Minibinder substitutions against a Bacillales acyl carrier protein

The target was an acyl carrier protein from Bacillales, or possibly one domain of it. The site was a largely hydrophobic helical face next to a loop and short helix rich in acidic residues. No binding measurements were involved here; every structure and effect was predicted.

Target sequence: MNETIINEIKNTLMELKVLNLRIDEINPEQEIIYYGIQSVHFIQLIVKLETKYNIEFDDEVLHINKLSTVNKIAMYIEKKLDGENSIQIS

Starting binder, 76 residues: EESLEEALEELLEEFENASPEEKRELLEEFLEEHPEMREVYDEFFEKVGGKVDEDNFLTGALIAIIRRFRKIKANQ

Computed backbone of the complex, before any changes:
């Protein structure tokens, strides 16, 4: 598991200003709805992550049931970054 | 610009406490005021419509709209 991506997701969750949690209180295996992340908070999280990593989440995975934990989001981001790194641009 | 960007910020705020039915109404009102985003909504509906519950669908649709807004802004 990529700890750098996990920490960035945690930092992004803290940026939403809806959590009074410290970064070490966020469990990457806990469903994020446990922390009150639903609907608009999920929207903000995904949009911020797309900007930070310059990626686009596939439309088919844009719902909290697929990206329900920090670990799942991190795995998806890592997969997207790996795919984008395979594009050779001069 | 107060039009699209402010409308999206307001829509996000209204979504937070809205029921799925209220979210649908809010999004429909937004699309009436900003028809340039209807294509994005239609594309998302083609891919995802019927595959998730309505709340998840509306959430994803708004993400797709925000993403398109960011691309428009970045190209200016």
């Amino acid at each position: 598991m990529n700890e750098t991506i996990i920490n960035e997701i945690k930092n992004t969750l803290m940026e939403l200003k809806v959590l009074n949690l410290r970064i070490d209180e966020i469990n990457p295996e806990q469903e994020i709805i446990y922390y009150g992340i639903q609907s608009v908070h999920f929207i903000q999280l995904i949009v911020k992550l797309e900007t930070k990593y310059n990626i686009e989440f596939d439309d088919e995975v844009l719902h909290i049931n697929k990206l329900s934990t920090v670990n799942k989001i991190a795995m998806y981001i890592e997969k997207k970054l790996d795919g984008e790194n395979s594009i050779q641009i001069s | 610009e107060e039009s699209l960007e402010e409308a999206l910020e307001e829509l996000l705020e209204e979504f937070e406490n809205a029921s799925p039915e209220e979210k649908r109404e809010l999004l429909e009102e937004f699309l009436e005021e900003h028809p340039e985003m209807r294509e994005v909504y239609d594309e998302f509906f083609e891919k995802v419509g019927g595959k998730v519950d309505e709340d998840n669908f509306l959430t994803g649709a708004l993400i797709a709209i925000i993403r398109r807004f960011r691309k428009i802004k970045a190209n200016q």

In the starting model, the binder's helix 4 lay across the target's Phe42, Ile43, Ile46 and Val47 and reached its Glu50, Glu56 and Asp59. Binder helices 1 and 2 approached target Ser39, Val40 and Ile43, while helix 3 met target Asp59. Each mutant was compared with the working design, meaning the best one up to that point. All substitutions were in the binder.

1. E16Q+I63E was flagged for a large drop in predicted affinity and was set aside. Binder Ile63 had packed against target Phe42, Ile43, Ile46 and Leu62, and Glu16 against target Val40. The mutant could not be placed reliably. Burying a carboxylate among hydrophobic side chains is costly, making I63E the likelier cause.

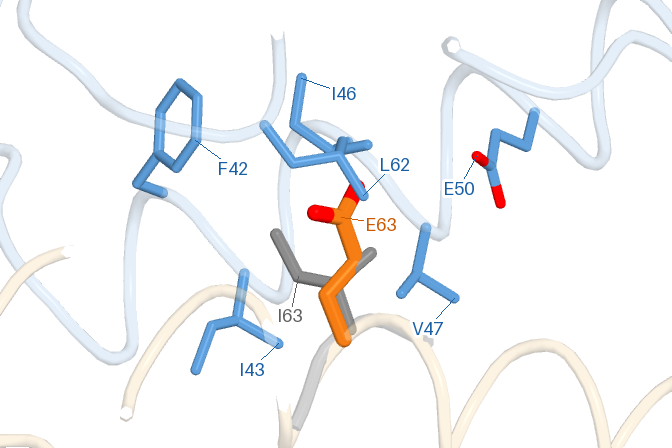
I63E overlaid on the earlier pose near target Phe42, Ile43, Ile46 and Leu62, with the old side chain gray, the new one orange and target residues blue. Each close-up shows one of several predicted models, with close polar atoms joined by dashes; the text follows the consensus of the predictions, so the two can differ.

2. L62E+I63N was classified as strongly affinity-reducing in the prediction. Binder Leu62 and Ile63, neighbors on helix 4, had both rested on target Ile43. With a charge and an amide in their place, no dependable complex emerged, probably because the hydrophobic face had lost its matching surface.

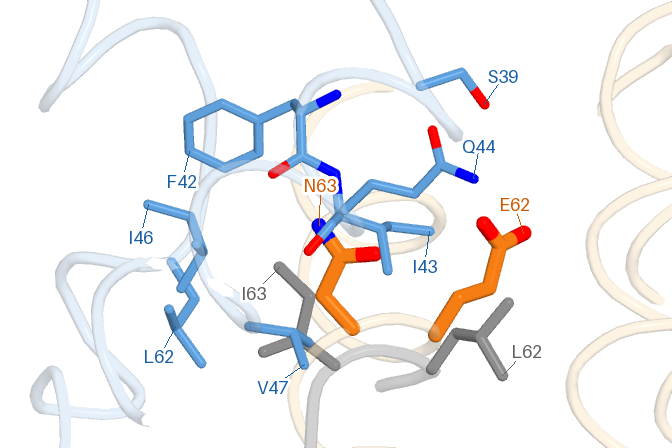
L62E+I63N overlaid on the earlier pose near target Phe42, Ile43 and Ile46.

3. E16Y+R67K looked like a long step backward in the model. Binder Arg67 had formed salt bridges with target Glu50 and Asp59, packed on Glu56 and hydrogen-bonded to the Phe57 backbone. The mutant's pose was uncertain. Lysine keeps the charge but cannot bridge as many partners as a guanidinium group, although Tyr16, replacing a contact with target Val40, may also have mattered.

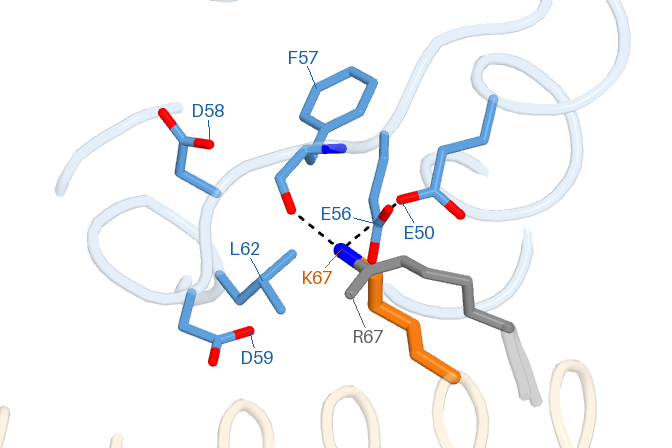
R67K with target Glu50, Glu56, Phe57 and Asp59.

4. For L62E+K71R, binding was expected to be much weaker than the working design's. Binder Leu62 had covered target Ile43, and Lys71 had paired with target Glu56; the mutant found no convincing placement. Arginine could in principle keep that salt bridge, so an acid beside Ile43 seemed the greater liability.

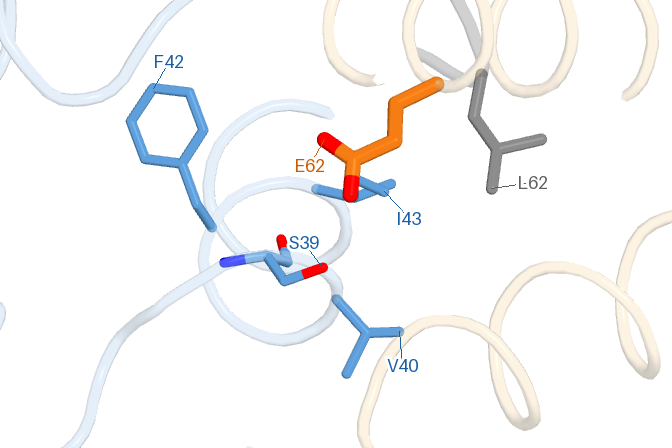
L62E overlaid on the earlier pose near target Ser39, Val40, Phe42 and Ile43.

5. F15L+N56L was flagged as sharply down in predicted affinity. Binder Phe15 in helix 1 had only grazed target Ser39, while Asn56 in helix 4 had packed against target His63. No reliable pose remained. Losing an aromatic ring or a polar partner for the histidine could each have contributed.

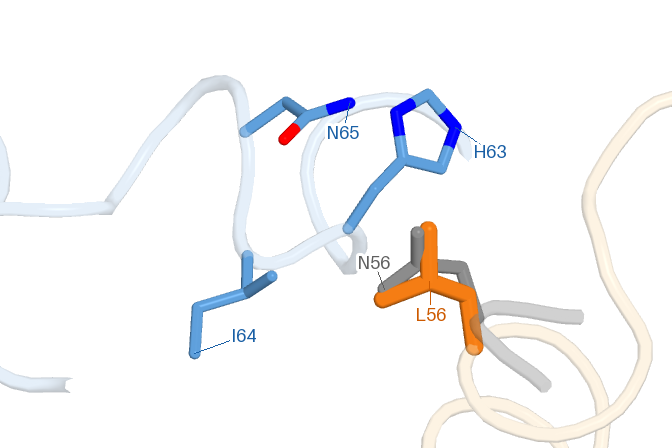
N56L with target His63, Ile64 and Asn65.

6. I63M+K71R was classified as affinity-reducing in the model, and its pose was also uncertain. Both substitutions kept their chemical class. Flexible methionine may have filled the hollow around target Phe42 and Ile46 less well than branched isoleucine, but an effect of Arg71 on the bridge to target Glu56 could not be excluded.

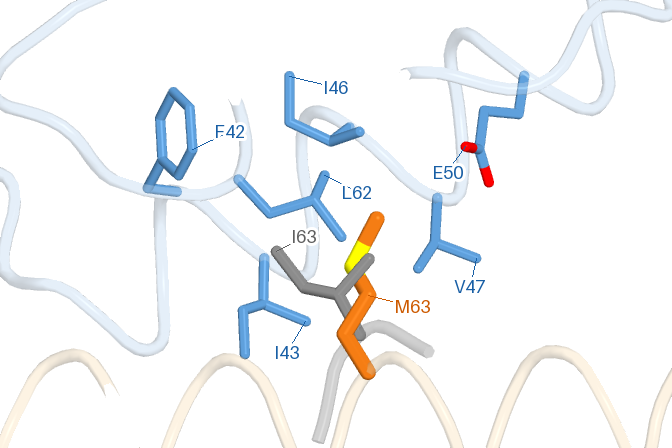
I63M with target Phe42, Ile43, Ile46 and Leu62.

7. E1S+A64V looked like a large predicted improvement and became the working design. Binder position 1 made no steady contact with either side chain. Ala64 in helix 4 had made none either, whereas Val64 brushed target Asp59 and Leu62. Binder Thr59 gained packing on target Phe42, and Arg67 gained a salt bridge to target Glu56. Valine may have seated the helix better, though these modest changes did not fully explain the gain.

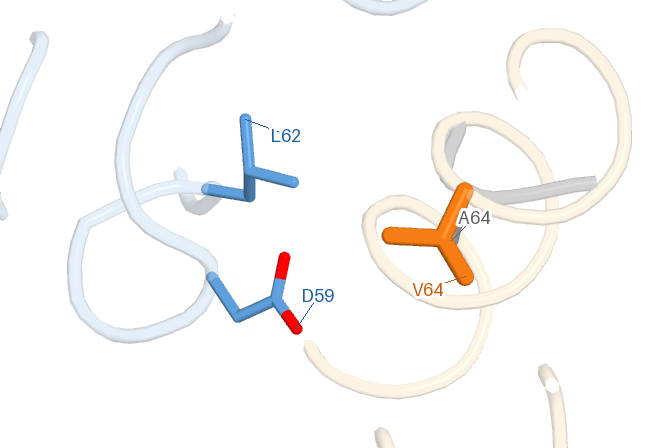
A64V with target Asp59 and Leu62.

8. For E16N+R67Y, far weaker binding was expected. Binder Glu16 had been only marginally in contact with target Val40, but Arg67 had now been bridging target Glu50, Glu56 and Asp59. The mutant had no trustworthy pose, plausibly because neutral tyrosine could not satisfy that acidic cluster.

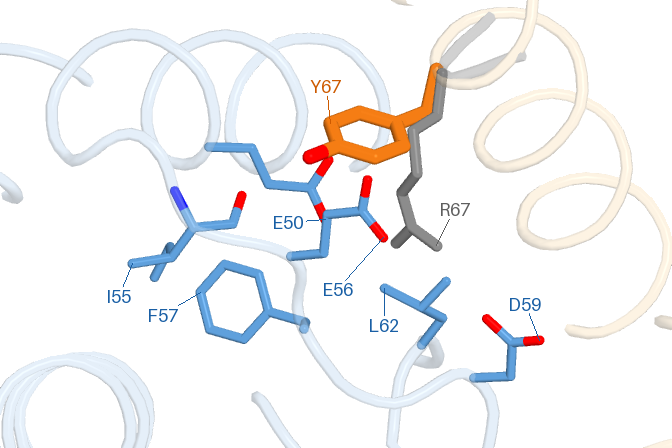
R67Y overlaid on the earlier pose near target Glu50, Glu56, Phe57 and Asp59.

9. L12F+V52S was flagged as down in predicted affinity. Binder Leu12 had packed on target Ile43, and Phe12 reached Val40 and Gln44 as well. In the binder's loop, Ser52 kept valine's packing on target His63 and added a hydrogen bond to its backbone. Binder Glu16 and Val48 also gained packing, so the contacts did not account for the decline.

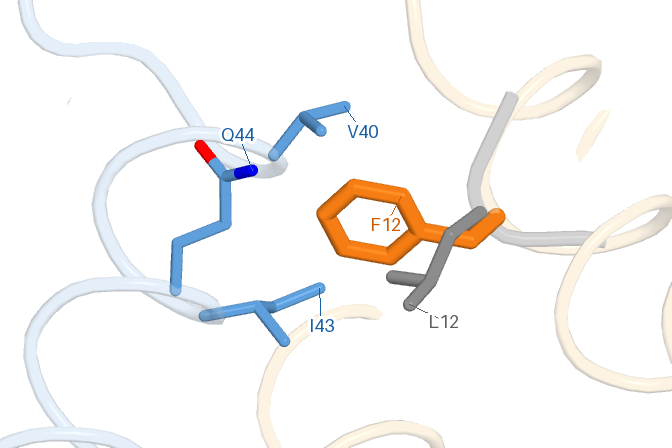
L12F with target Val40, Ile43 and Gln44.

10. F44N+V64K was classified as strongly affinity-reducing in the prediction. Binder Phe44 in helix 3 had packed on target Asp59, but Asn44 made no steady contact. Lys64 replaced valine's light touch with a salt bridge to Asp59, while binder Arg67 lost its own. The new ion pair thus seemed merely to displace an old one, without making up for the missing ring.

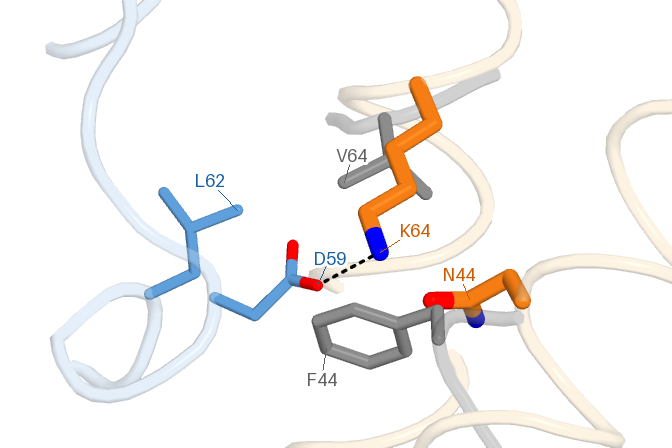
F44N+V64K with target Asp59 and Leu62.

11. F44M+R70L looked like a major setback in the model, which could not place it reliably. Binder Phe44 had lain against target Asp59. Arg70 in helix 4 had packed on target Val47 and hydrogen-bonded to its backbone and to Thr51. The mutant removed both a ring and a hydrogen-bond donor, and this pairing could not separate their effects.

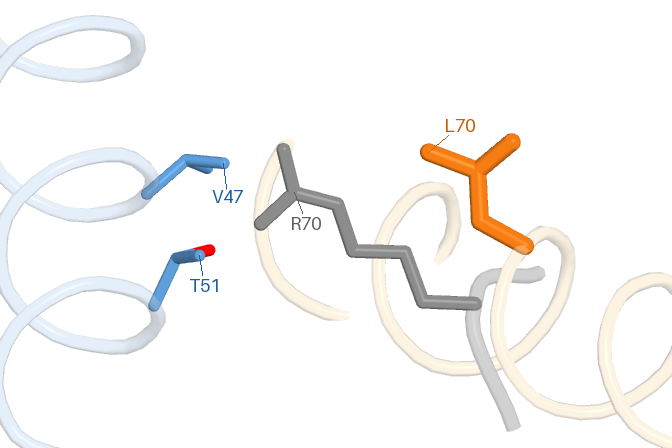
R70L overlaid on the earlier pose near target Val47 and Thr51.

12. For D55L+I63S, binding was expected to be much weaker. Binder Asp55 had only skimmed target Ser39, whereas Ile63 had sat in the middle of the hydrophobic patch. The pose became uncertain, probably because small, polar serine left that patch unfilled.

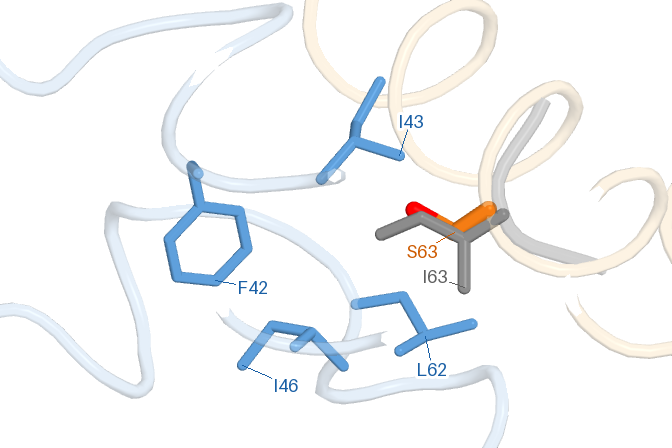
I63S with target Phe42, Ile43, Ile46 and Leu62.

13. K47S+I63L was flagged for a steep fall in predicted affinity. In binder helix 3, Ser47 still touched target Asp59 but lacked lysine's salt bridge. Leu63 kept target Ile43, Ile46 and Leu62 but missed Phe42, as did binder Thr59. Even an isomer of isoleucine apparently fitted differently, though the lost charge may have shared the blame.

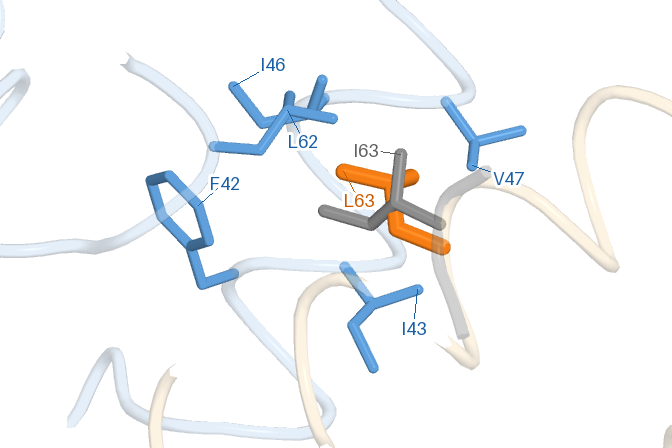
I63L with target Phe42, Ile43, Ile46 and Leu62.

14. F15W+F44H was classified as affinity-enhancing in the model and became the working design. Binder Phe15 had scarcely reached target Val40, whereas the larger Trp15 packed on Val40 and Ile43. His44 kept a ring against target Asp59 and added a hydrogen bond, and binder Val48 gained target Glu60. These gains apparently outweighed three losses: binder Leu12 on target Ile43, Arg67's bridge to target Asp59, and Arg70's bond to the target Val47 backbone.

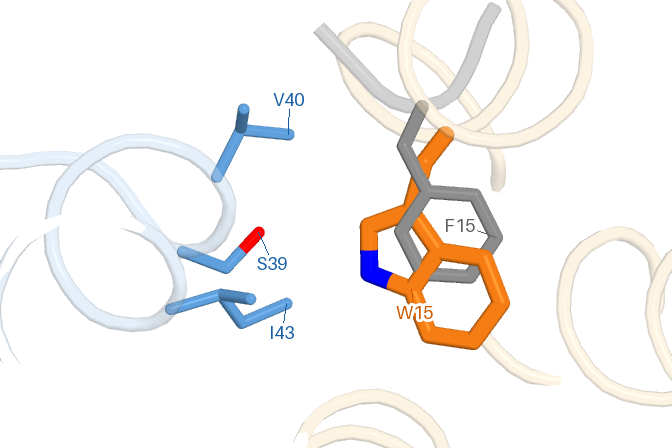
F15W with target Ser39, Val40 and Ile43.

15. G60F+R67N looked like a large step backward in the prediction, with no dependable pose. Binder Gly60 in helix 4 had lain just against target Leu62, where a phenyl ring may not have fitted. Short, neutral asparagine was also unlikely to replace Arg67's bridges to target Glu50 and Glu56.

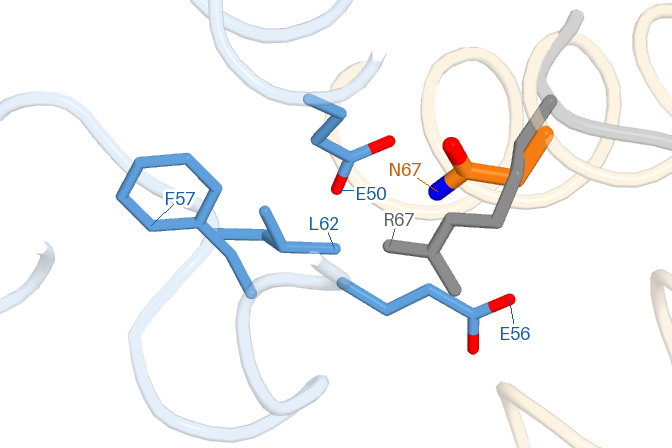
R67N overlaid on the earlier pose near target Glu50, Glu56 and Phe57.

16. For E16K+R70L, binding was expected to be stronger, and it became the working design. Binder Glu16 had grazed target Gln38, Val40 and His41; Lys16 packed on Val40, presumably through its long aliphatic stem. Binder Trp15 gained a hydrogen bond to target Ser39. Leu70 gave up arginine's bond to target Thr51 and only brushed it and Val47. Arg70 was therefore dispensable here, suggesting that F44M or the earlier background had driven the loss in mutant 11.

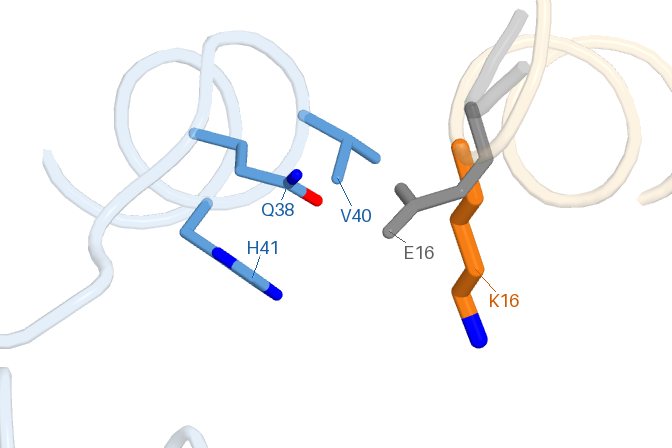
E16K with target Gln38, Val40 and His41.

17. V52L+G60H was flagged as far down in predicted affinity. Leu52 lost valine's slight contact with target His63. Unlike glycine, binder His60 packed on and hydrogen-bonded to target Asp59, but binder His44 lost both those interactions and Trp15 lost its bond to target Ser39. The added bulk appeared to disrupt a well-fitted arrangement.

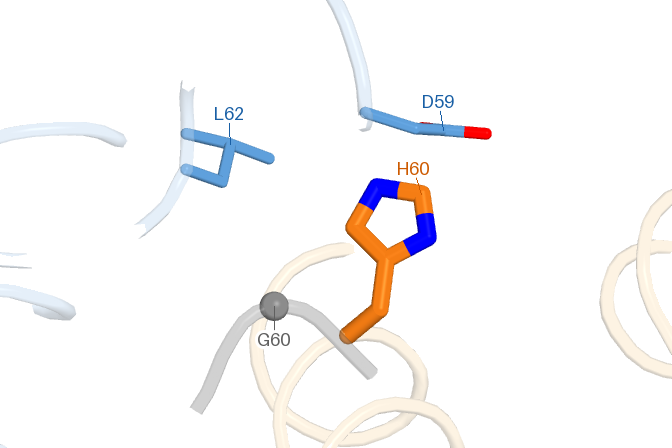
G60H with target Asp59 and Leu62.

18. K16W+V52D was classified as affinity-reducing in the model. Binder Trp16 kept lysine's packing on target Val40 and added His41, while Asp52 lost the light contact with target His63. An extra acid facing an acidic target may have been unfavorable, but the contacts did not settle the cause.

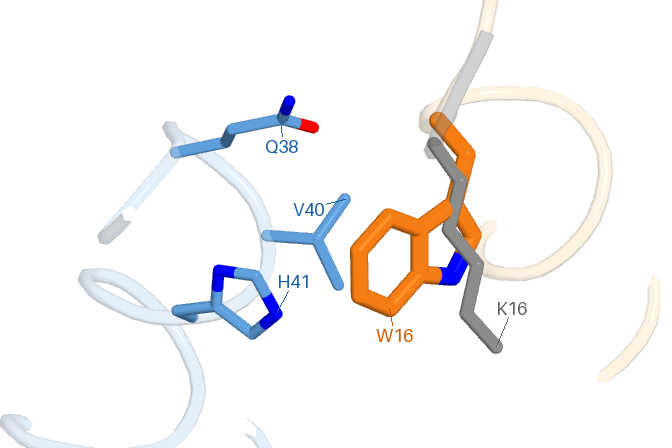
K16W with target Gln38, Val40 and His41.

19. E10K+L62F looked like a wash in the prediction and was not carried forward. Binder position 10 in helix 1 had no steady target contact before or after. Phe62 packed on target Ile43 as leucine had, suggesting that this position accepted either hydrophobic shape.

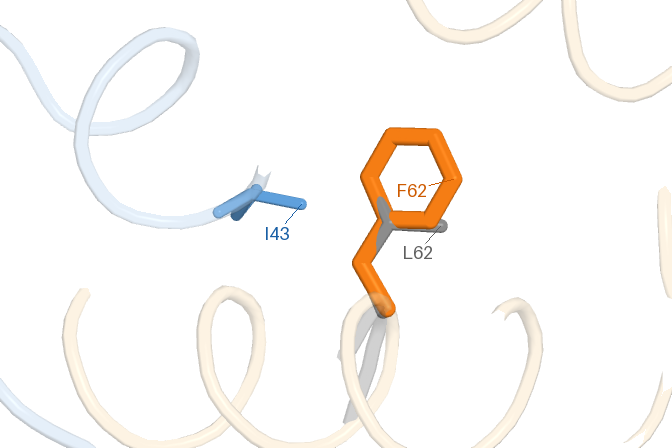
L62F with target Ile43.

The best design overall was mutant 16, which carried E1S+F15W+E16K+F44H+A64V+R70L. It had a confidently modelled interface and was predicted to bind far better than the starting binder.

Final sequence: SESLEEALEELLEEWKNASPEEKRELLEEFLEEHPEMREVYDEHFEKVGGKVDEDNFLTGALIVIIRRFLKIKANQ

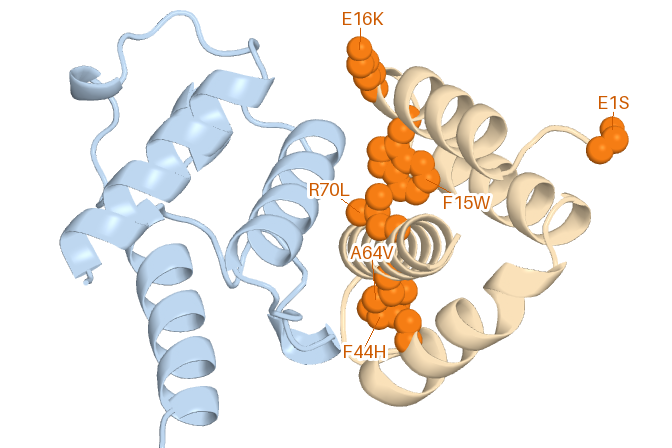
The final complex, with the target pale blue, the binder pale orange and side chains that differ from the start as orange spheres.

Because substitutions came in pairs, preferences at single positions remained inferences. The predictions favored a hydrophobic center on helix 4: binder Ile63 against target Phe42, Ile43, Ile46 and Leu62, supported by binder Thr59, Ile66 and leucine or phenylalanine at 62. Every mutant that replaced Ile63 fared worse. Next to this center, they favored a small hydrophobic valine at binder position 64 and glycine at 60.

On the acidic side, the predictions favored binder Arg67 for target Glu50, Glu56 and the Phe57 backbone, with Lys71 also on Glu56. Target Asp59 was best served by binder Lys47 and a hydrogen-bonding ring, histidine, at 44. At the other edge, binder Trp15 and Lys16 covered target Val40, and Trp15 and Lys23 bonded to target Ser39. Binder Asn56 remained against target His63.

The changes to avoid, by these predictions, were polar or charged residues at binder positions 62 and 63, any replacement of Arg67, bulk at 60, and new partners for target Asp59 that displaced existing ones. Serine, leucine and aspartate at binder position 52 also appeared only in poorer mutants.